User: The target is a Sce7726 family protein from Comamonadaceae.

Target sequence: MHKMSAPSITESDLRQAVRSRLLADATKSGGRLFEELGIEGGEARVDLALVDTQLSAFELKSDLDSFARMHNQIHAYNRVFDRVTLVTGPVYSEVSLALMPTWWGVWSAARRTNGTLGLRVLRKPKANPVQDRLSMAMLLWRAECIETLASHRGKLPPKRATKFELQEMLARELSVRTLREAVTSFLRKRQVGLLPPISLASDGSSDAVAFALNCLA

Starting nanobody, numbered sequentially along its chain: ELQLVESGGGLVQAGGSLTVSCAASGSTFSKSLMGWSRQAPGKERELVAEIVLPRGTNYADTVKGRFTISRDNAKNTLYLQMNSLKPEDTAMYYCAAVVGFDVSGNPNVYWGQGTQVTVSG

The predicted pose of the binder on its target:
């Protein structure tokens, strides 16, 4: 059974299955699911993010996708999220376990006998050892930065500070834990459809194994 | 660890063909992301071809249709078949492998020593 006629698992199929599971998880935890959430000031975007008391990212790789540009995605996700899971079809499952950072989770999607898409956990995610406080703070809107700093300091931050300067202050003054509490609290309260515009940057690299050599350019 | 050794370079006339090989030592070859880069004198190193797991390939525009990358997991060897060679293809050709990403997301990249390809017209 080598050249099967079973339908390929499309990105849309994968997204629908993962969305359904994560919405159930969000209901149980009192969390919220985001799709196409901008991170790193809009320089990157996560496929799905589950936000409860933690920030959890889910990257979708269908059977038709390549691992090109994966290094950029790994770095961006690693700076922001408490946990990260790669969700793949069966073609990439074994390679993903070997290739991804050991603390990343891996889920495999596969067609069940009844035609529906099942999700199997191959590896559970562990806590992110390399989170970046500035990258976490960049999830907050300007007003949310001001509110958080005012609460922390007991006084308003400078009126003329830019959003980025406020985010830098948060990164310097708050612990990862305090930042996580603020970020998750504000994200759960946000109204859908008020997300900032997202700008996707192409890495444009032509170096050998470019997805692996971003840090060499 | 993983060691990569290129071979098969040499002098060839324009319009000719040449195959370069990259022998890998180590058990991680079949799970590695692999590719070929080249560096001509006075130029930056550039990607020539890569194998995108498990079976896709990408090529630089300048070599599409002329070069073919392939991999033999049983022999732990990566190949680059170069046809219709031009003087512009003259460069040191390097094999590279990404074995995985560490906990920080940094790639574990291994490079070979390179093999010289010189195309005379």
């Amino acid at each position: 059974m080598h050249k099967m006629s079973a339908p390929s698992i499309t990105e849309s199929d994968l997204r629908q299955a993962v969305r359904s599971r994560l919405l159930a998880d969000a209901t149980k935890s009192g969390g919220r699911l985001f799709e196409e959430l901008g991170i790193e000031g809009g320089e990157a975007r996560v496929d799905l993010a589950l936000v409860d008391t933690q920030l959890s990212a889910f990257e979708l790789k269908s059977d038709l996708d390549s691992f090109a540009r994966m290094h950029n995605q790994i770095h961006a996700y690693n700076r922001v999220f408490d946990r990260v899971t790669l969700v793949t079809g069966p073609v990439y499952s074994e390679v993903s376990l070997a290739l991804m950072p050991t603390w990343w989770g891996v889920w495999s999607a596969a067609r069940r006998t009844n035609g529906t898409l099942g999700l199997r956990v191959l590896r559970k995610p562990k806590a992110n050892p390399v989170q970046d406080r500035l990258s976490m703070a960049m999830l907050l809107w300007r007003a949310e930065c001001i509110e958080t700093l005012a609460s922390h300091r007991g006084k308003l931050p400078p009126k003329r500070a830019t959003k980025f300067e406020l985010q830098e202050m948060l990164a310097r003054e708050l612990s990862v834990r305090t930042l996580r509490e603020a970020v998750t609290s504000f994200l759960r309260k946000r109204q859908v459809g008020l997300l900032p515009p997202i700008s996707l940057a192409s890495d444009g690299s032509s170096d050998a194994v470019a997805f692996a050599l971003n840090c060499l350019a | 660890e993983l060691q990569l050794v290129e071979s098969g370079g040499g002098l060839v006339q324009a319009g000719g063909s040449l195959t370069v090989s990259c022998a890998a030592s180590g058990s991680t070859f079949s799970k590695s992301l692999m590719g070929w880069s080249r560096q001509a004198p006075g130029k930056e190193r550039e990607l020539v071809a890569e194998i995108v797991l498990p079976r896709g390939t990408n090529y630089a525009d300048t070599v599409k249709g002329r070069f073919t990358i392939s991999r033999d997991n049983a022999k732990n060897t990566l190949y680059l078949q170069m046809n219709s060679l031009k003087p512009e293809d003259t460069a040191m050709y390097y094999c590279a492998a990404v074995v995985g990403f560490d906990v920080s997301g940094n790639p574990n990249v291994y490079w070979g020593q390179g093999t010289q390809v010189t195309v005379s017209g």

Reply: Every structure and binding outcome here is a computed prediction, not a measurement.

User: What comes of giving the binder leucine in place of Met34, leucine in place of Val103 and valine in place of Pro107?

Reply: Predicted binding is reduced. Binder Val103 originally rests against target Trp103 and hydrogen-bonds to it through the backbone; the other two lack steady contacts. The variant cannot be placed reliably, leaving the cause unclear.

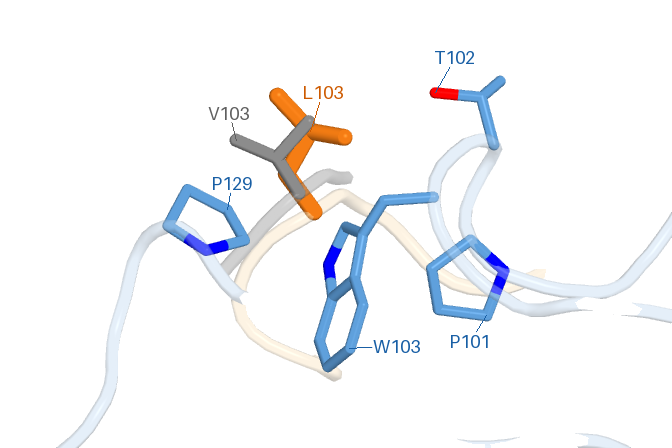
Leucine (orange) in place of Val103 (gray), with target residues (blue) including Trp103 and Pro129. The close-ups each come from a single predicted structure, whose polar contacts are dashed; the text follows the consensus of the predictions, so the two can differ.

User: And isoleucine in place of Leu33, with tyrosine in place of Phe101?

Reply: Predicted affinity is much higher, making this the incumbent. Ile33 still meets target Leu99. In CDR3, Tyr101 keeps target His71, Ile74, Met100 and Pro101, and retains the backbone hydrogen bond to Leu99 but not the packing there. The binder shifts, adding CDR2 contacts with target Phe67, Val91 and Tyr92. That hydrophobic fit may explain the gain, though neither edit is isolated.

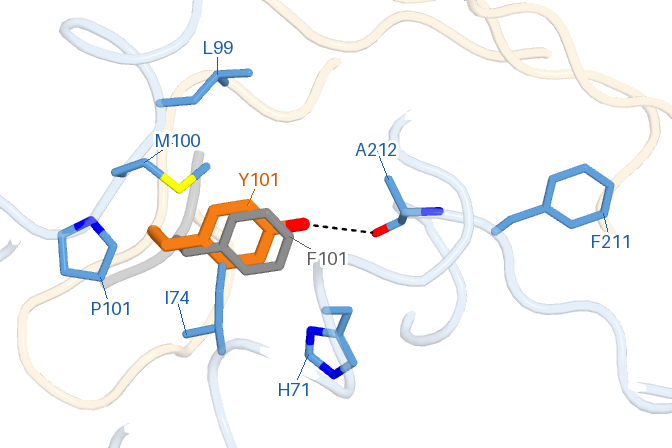
Tyrosine in place of Phe101, with target His71, Ile74 and Pro101.

User: What about leucine in place of Ser32, methionine in place of Glu50 and valine in place of Asn58?

Reply: The calculation strongly disfavors them. Positions 50 and 58 trade light contact around target Ala68 for packing around Ala212, while Leu32 has no steady partner. In the shifted pose, binder Leu53 loses target Val91 and Tyr92, apparently a poor exchange.

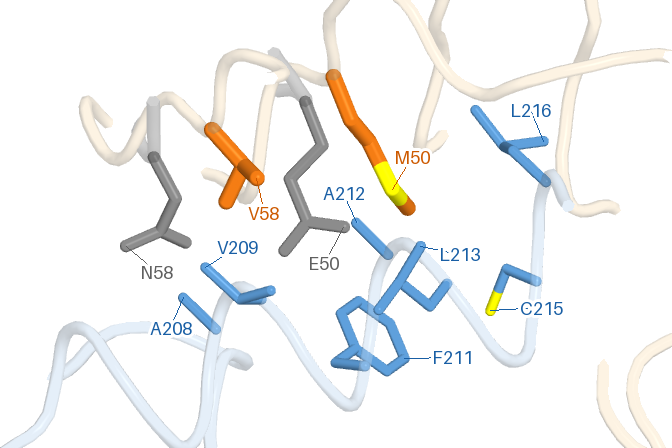
Methionine in place of Glu50 and valine in place of Asn58, with target Phe211 and Ala212.

User: Proline in place of Gly56, glutamine in place of Thr57 and alanine in place of Ser104?

Reply: Predicted binding is improved, and all three carry forward. Where serine only grazes target Asn78, Ala104 makes a backbone hydrogen bond to it, a possible contributor. Pro56 remains peripheral, and position 57 still lacks a steady contact.

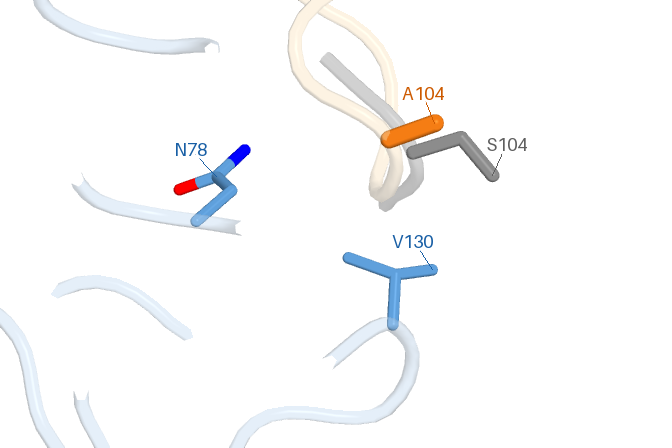
Alanine in place of Ser104, with target Asn78 and Val130.

User: Serine in place of Tyr101 and threonine in place of Ala104?

Reply: Predicted affinity is much lower, with no dependable pose. Serine probably cannot fill the ring's space between target His71 and Pro101, though threonine might also disturb the bond to target Asn78.

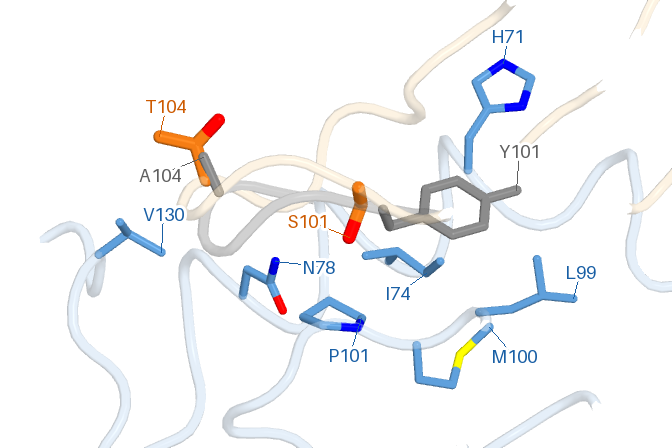
Serine in place of Tyr101 and threonine in place of Ala104, overlaid on the earlier pose with target Ile74 and Asn78.

User: How does a trial of isoleucine in place of Leu53 and phenylalanine in place of Pro56 fare?

Reply: It is disfavored by the calculation. The binder moves and Phe56 reaches target Asp65 and Ser66, but position 53 keeps only Tyr92, losing Val91. Binder Val52 also loses target Val95, suggesting a poorer fit along that helix.

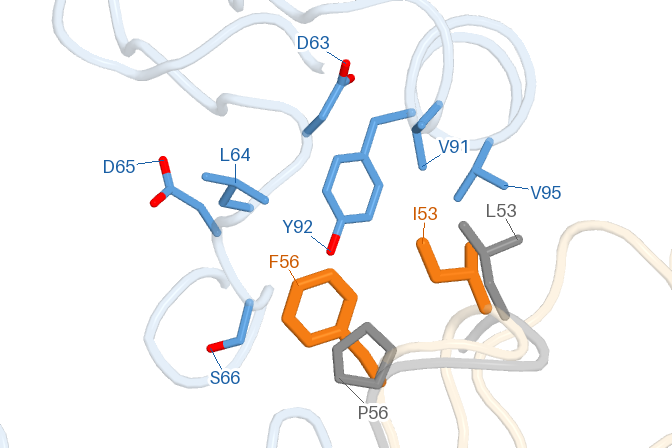
Phenylalanine in place of Pro56 and isoleucine in place of Leu53, with target Ser66 and Tyr92 and the old binder overlaid on the new pose.

User: Tyrosine in place of Arg55, leucine in place of Tyr101 and threonine in place of Asn106?

Reply: Predicted binding is sharply reduced. In a shifted pose, Tyr55 gains target Leu64 and Tyr92, but the smaller Leu101 loses target His71 and Met100, and Thr106 lacks asparagine's hydrogen bond to target His75. Either loss could matter.

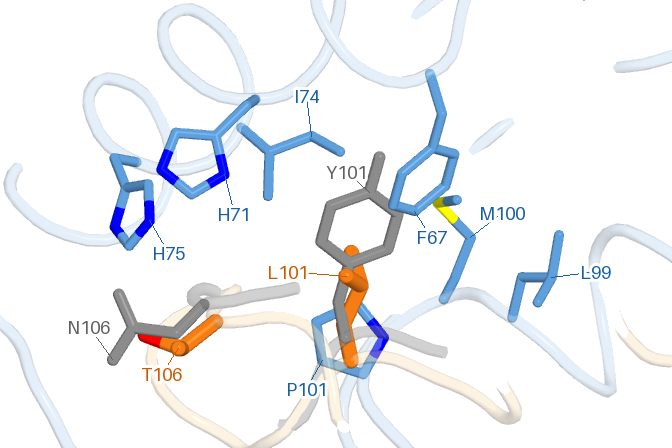
Leucine in place of Tyr101 and threonine in place of Asn106, with target His71, Ile74 and His75.

User: Leucine in place of Val52 and lysine in place of Pro107?

Reply: This pair is favored by the calculation and joins the incumbent. The longer Leu52 adds target Leu99 to Phe67, Tyr92 and Val95, plausibly filling that hydrophobic patch better. Lys107 lies against target His71, which proline only brushes. Binder Gln57 also gains target Ser66 and a hydrogen bond to the Phe67 backbone.

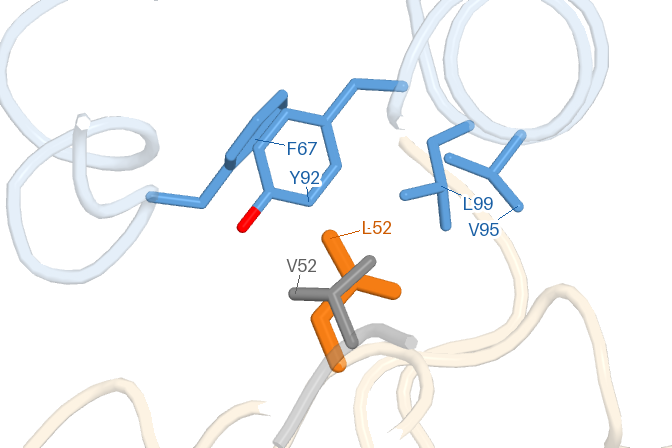
Leucine in place of Val52, with target Phe67, Tyr92, Val95 and Leu99.

User: Proline in place of Gln57 and glycine in place of Asp102?

Reply: Predicted affinity is far lower. Proline, which cannot donate hydrogen bonds, loses glutamine's bonds to target Phe67 and Tyr92 and its contact with Ser66. Position 102 skims target Pro101 either way, so Pro57 is the likelier cause.

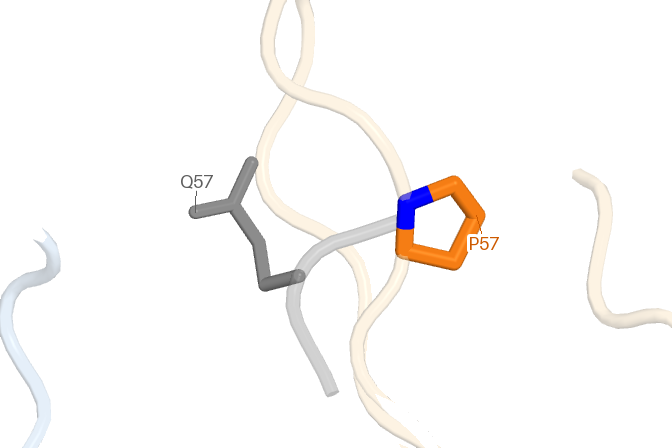
Proline in place of Gln57, with the old binder overlaid on the new pose.

User: What about lysine in place of Ser32, serine in place of Asn58 and lysine in place of Val99?

Reply: Predicted binding is reduced. The shorter Ser58 loosens contact with target Ala68, and neither lysine keeps its predecessor's light touch on target Leu99. Binder Leu52 loses that leucine too, hinting that nearby charge suits the patch poorly.

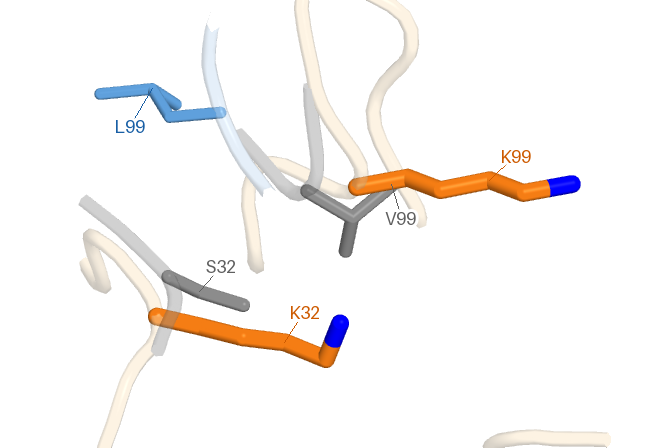
Lysines in place of Val99 and Ser32, with target Leu99.

User: Valine in place of Lys31, tryptophan in place of Val98 and valine in place of Tyr101?

Reply: These are heavily disfavored by the calculation, and the pose is uncertain. Two well-packed side chains shrink, including Lys31 against target Val95 and Ala98, while tryptophan may crowd target Leu99. Their effects cannot be separated.

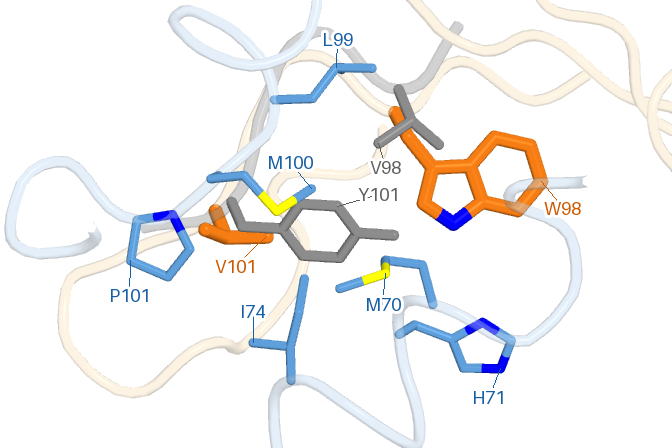
Valine in place of Tyr101 and tryptophan in place of Val98, with target Ile74 and Leu99.

User: Glutamate in place of Pro54 and isoleucine in place of Val109?

Reply: Predicted affinity is higher, so both stay. Neither position has a steady target contact before or after. Binder Arg55 gains packing against target Tyr92, but the contacts do not otherwise explain the result.

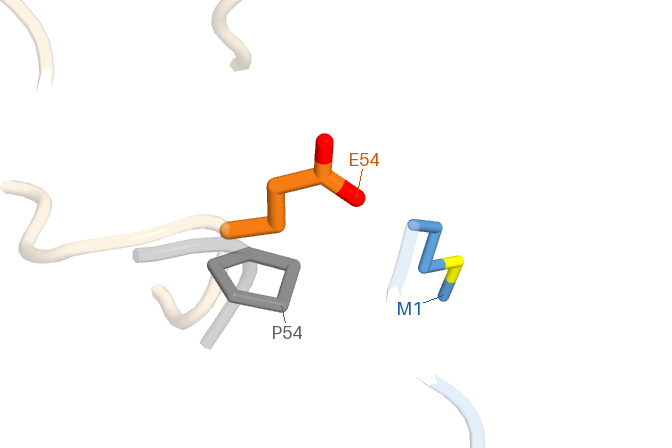
Glutamate in place of Pro54, with target Met1.

User: Phenylalanine in place of Lys31, isoleucine in place of Asp102 and serine in place of Lys107?

Reply: Predicted binding is greatly reduced, and no trustworthy pose emerges. In the incumbent, the lysines cover target Val95, Ala98 and His71, while Asp102 hardly engages. Losing their long, flexible chains may be the cost.

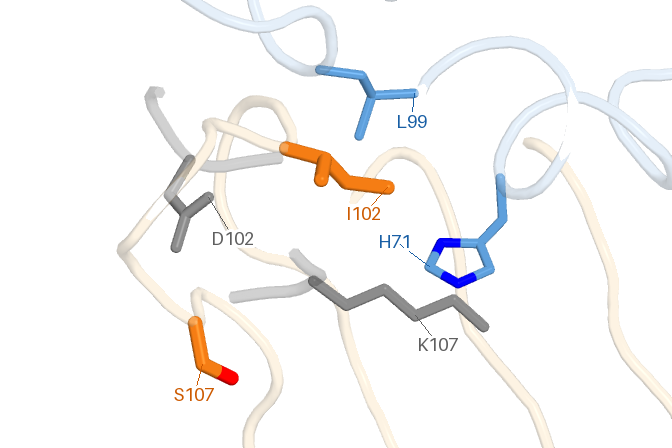
Isoleucine in place of Asp102 and serine in place of Lys107, overlaid on the earlier pose with target His71 and Leu99.

User: Histidine in place of Gln57 and leucine in place of Lys107?

Reply: The calculation strongly disfavors this trial. His57 loses target Ser66 and the bond to Phe67, and Leu107 only grazes target His71. The binder shifts, also pulling its Lys31 off target Val95 and Ala98. Histidine, although polar, may lack glutamine's bonding geometry.

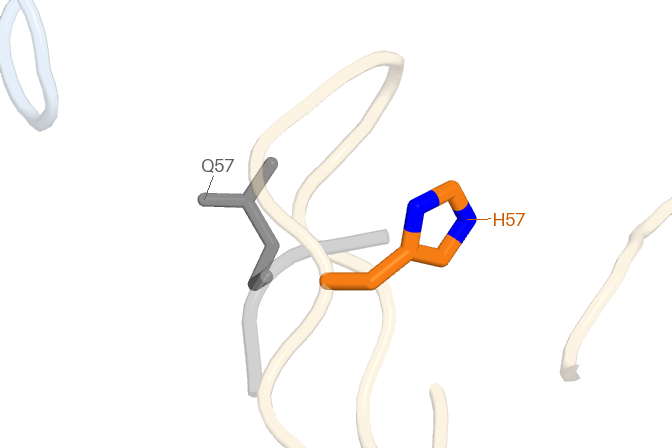
Histidine in place of Gln57, with the old binder overlaid on the new pose.

User: Tryptophan in place of Arg55, isoleucine in place of Val99 and leucine in place of Tyr101?

Reply: Predicted affinity is much lower. Trp55 meets target Met1, giving up arginine's contact with Tyr92 and hydrogen bond to the Asp63 backbone. Binder Ile99 stays marginal. Leu101 again keeps its backbone bond but misses target His71 and Met100, suggesting that this site suits a ring.

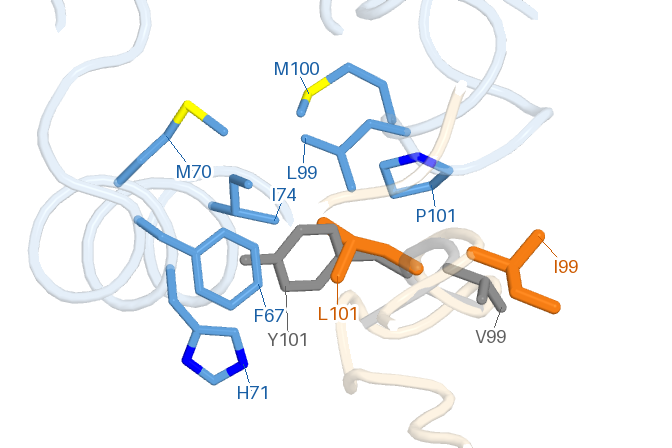
Leucine in place of Tyr101 and isoleucine in place of Val99, with target His71, Leu99 and Met100.

User: Phenylalanine in place of Leu53 and leucine in place of Gly100?

Reply: Predicted binding is severely reduced, with no reliable placement. Binder Leu53 already fits against target Val91, Tyr92 and Val95, and Gly100 skirts target Ala98 and Leu99. Extra bulk may not fit at either spot.

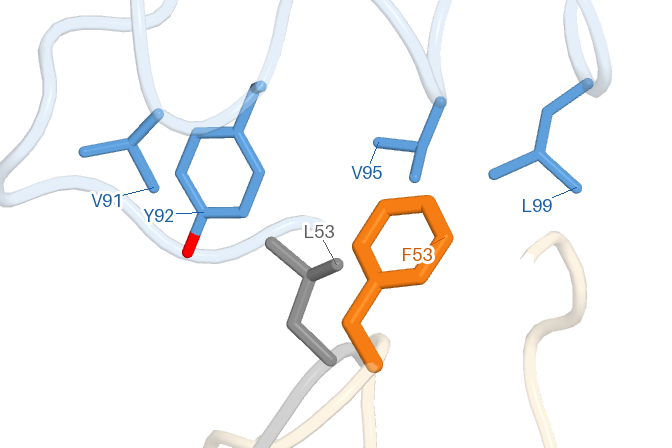
Phenylalanine in place of Leu53, overlaid on the earlier pose with target Val91, Tyr92 and Val95.

User: Which design is best overall?

Reply: The incumbent, with a confidently modelled interface and much higher predicted affinity than the start. It carries Ile33, Leu52, Glu54, Pro56, Gln57, Tyr101, Ala104, Lys107 and Ile109.

Its sequence: ELQLVESGGGLVQAGGSLTVSCAASGSTFSKSIMGWSRQAPGKERELVAEILLERPQNYADTVKGRFTISRDNAKNTLYLQMNSLKPEDTAMYYCAAVVGYDVAGNKNIYWGQGTQVTVSG

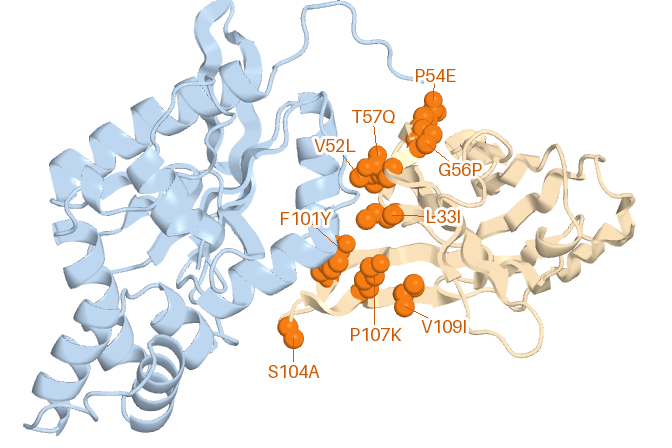
The final complex, with the target pale blue, the binder pale orange and changed side chains as orange spheres.

User: What does this target want from a binder?

Reply: The predictions favor an aromatic ring at binder position 101, against target His71, Ile74, Met100 and Pro101. They favor aliphatic side chains at binder positions 33, 52 and 53, covering target Phe67, Val91, Tyr92, Val95 and Leu99.

Around that core, they favor long polar side chains: binder Arg55 and Gln57 bonding to the target backbone, Lys31 against target Val95 and Ala98, and Lys107 against target His71. The binder backbone at Val103 and Gly105 adds bonds to target Trp103 and His75.

Disfavored designs remove the ring at binder position 101, replace Gln57 or either lysine, or change Leu53. Those edits always come with others, so each warning is an inference. New contacts that displace the core packing do not appear to repay its loss.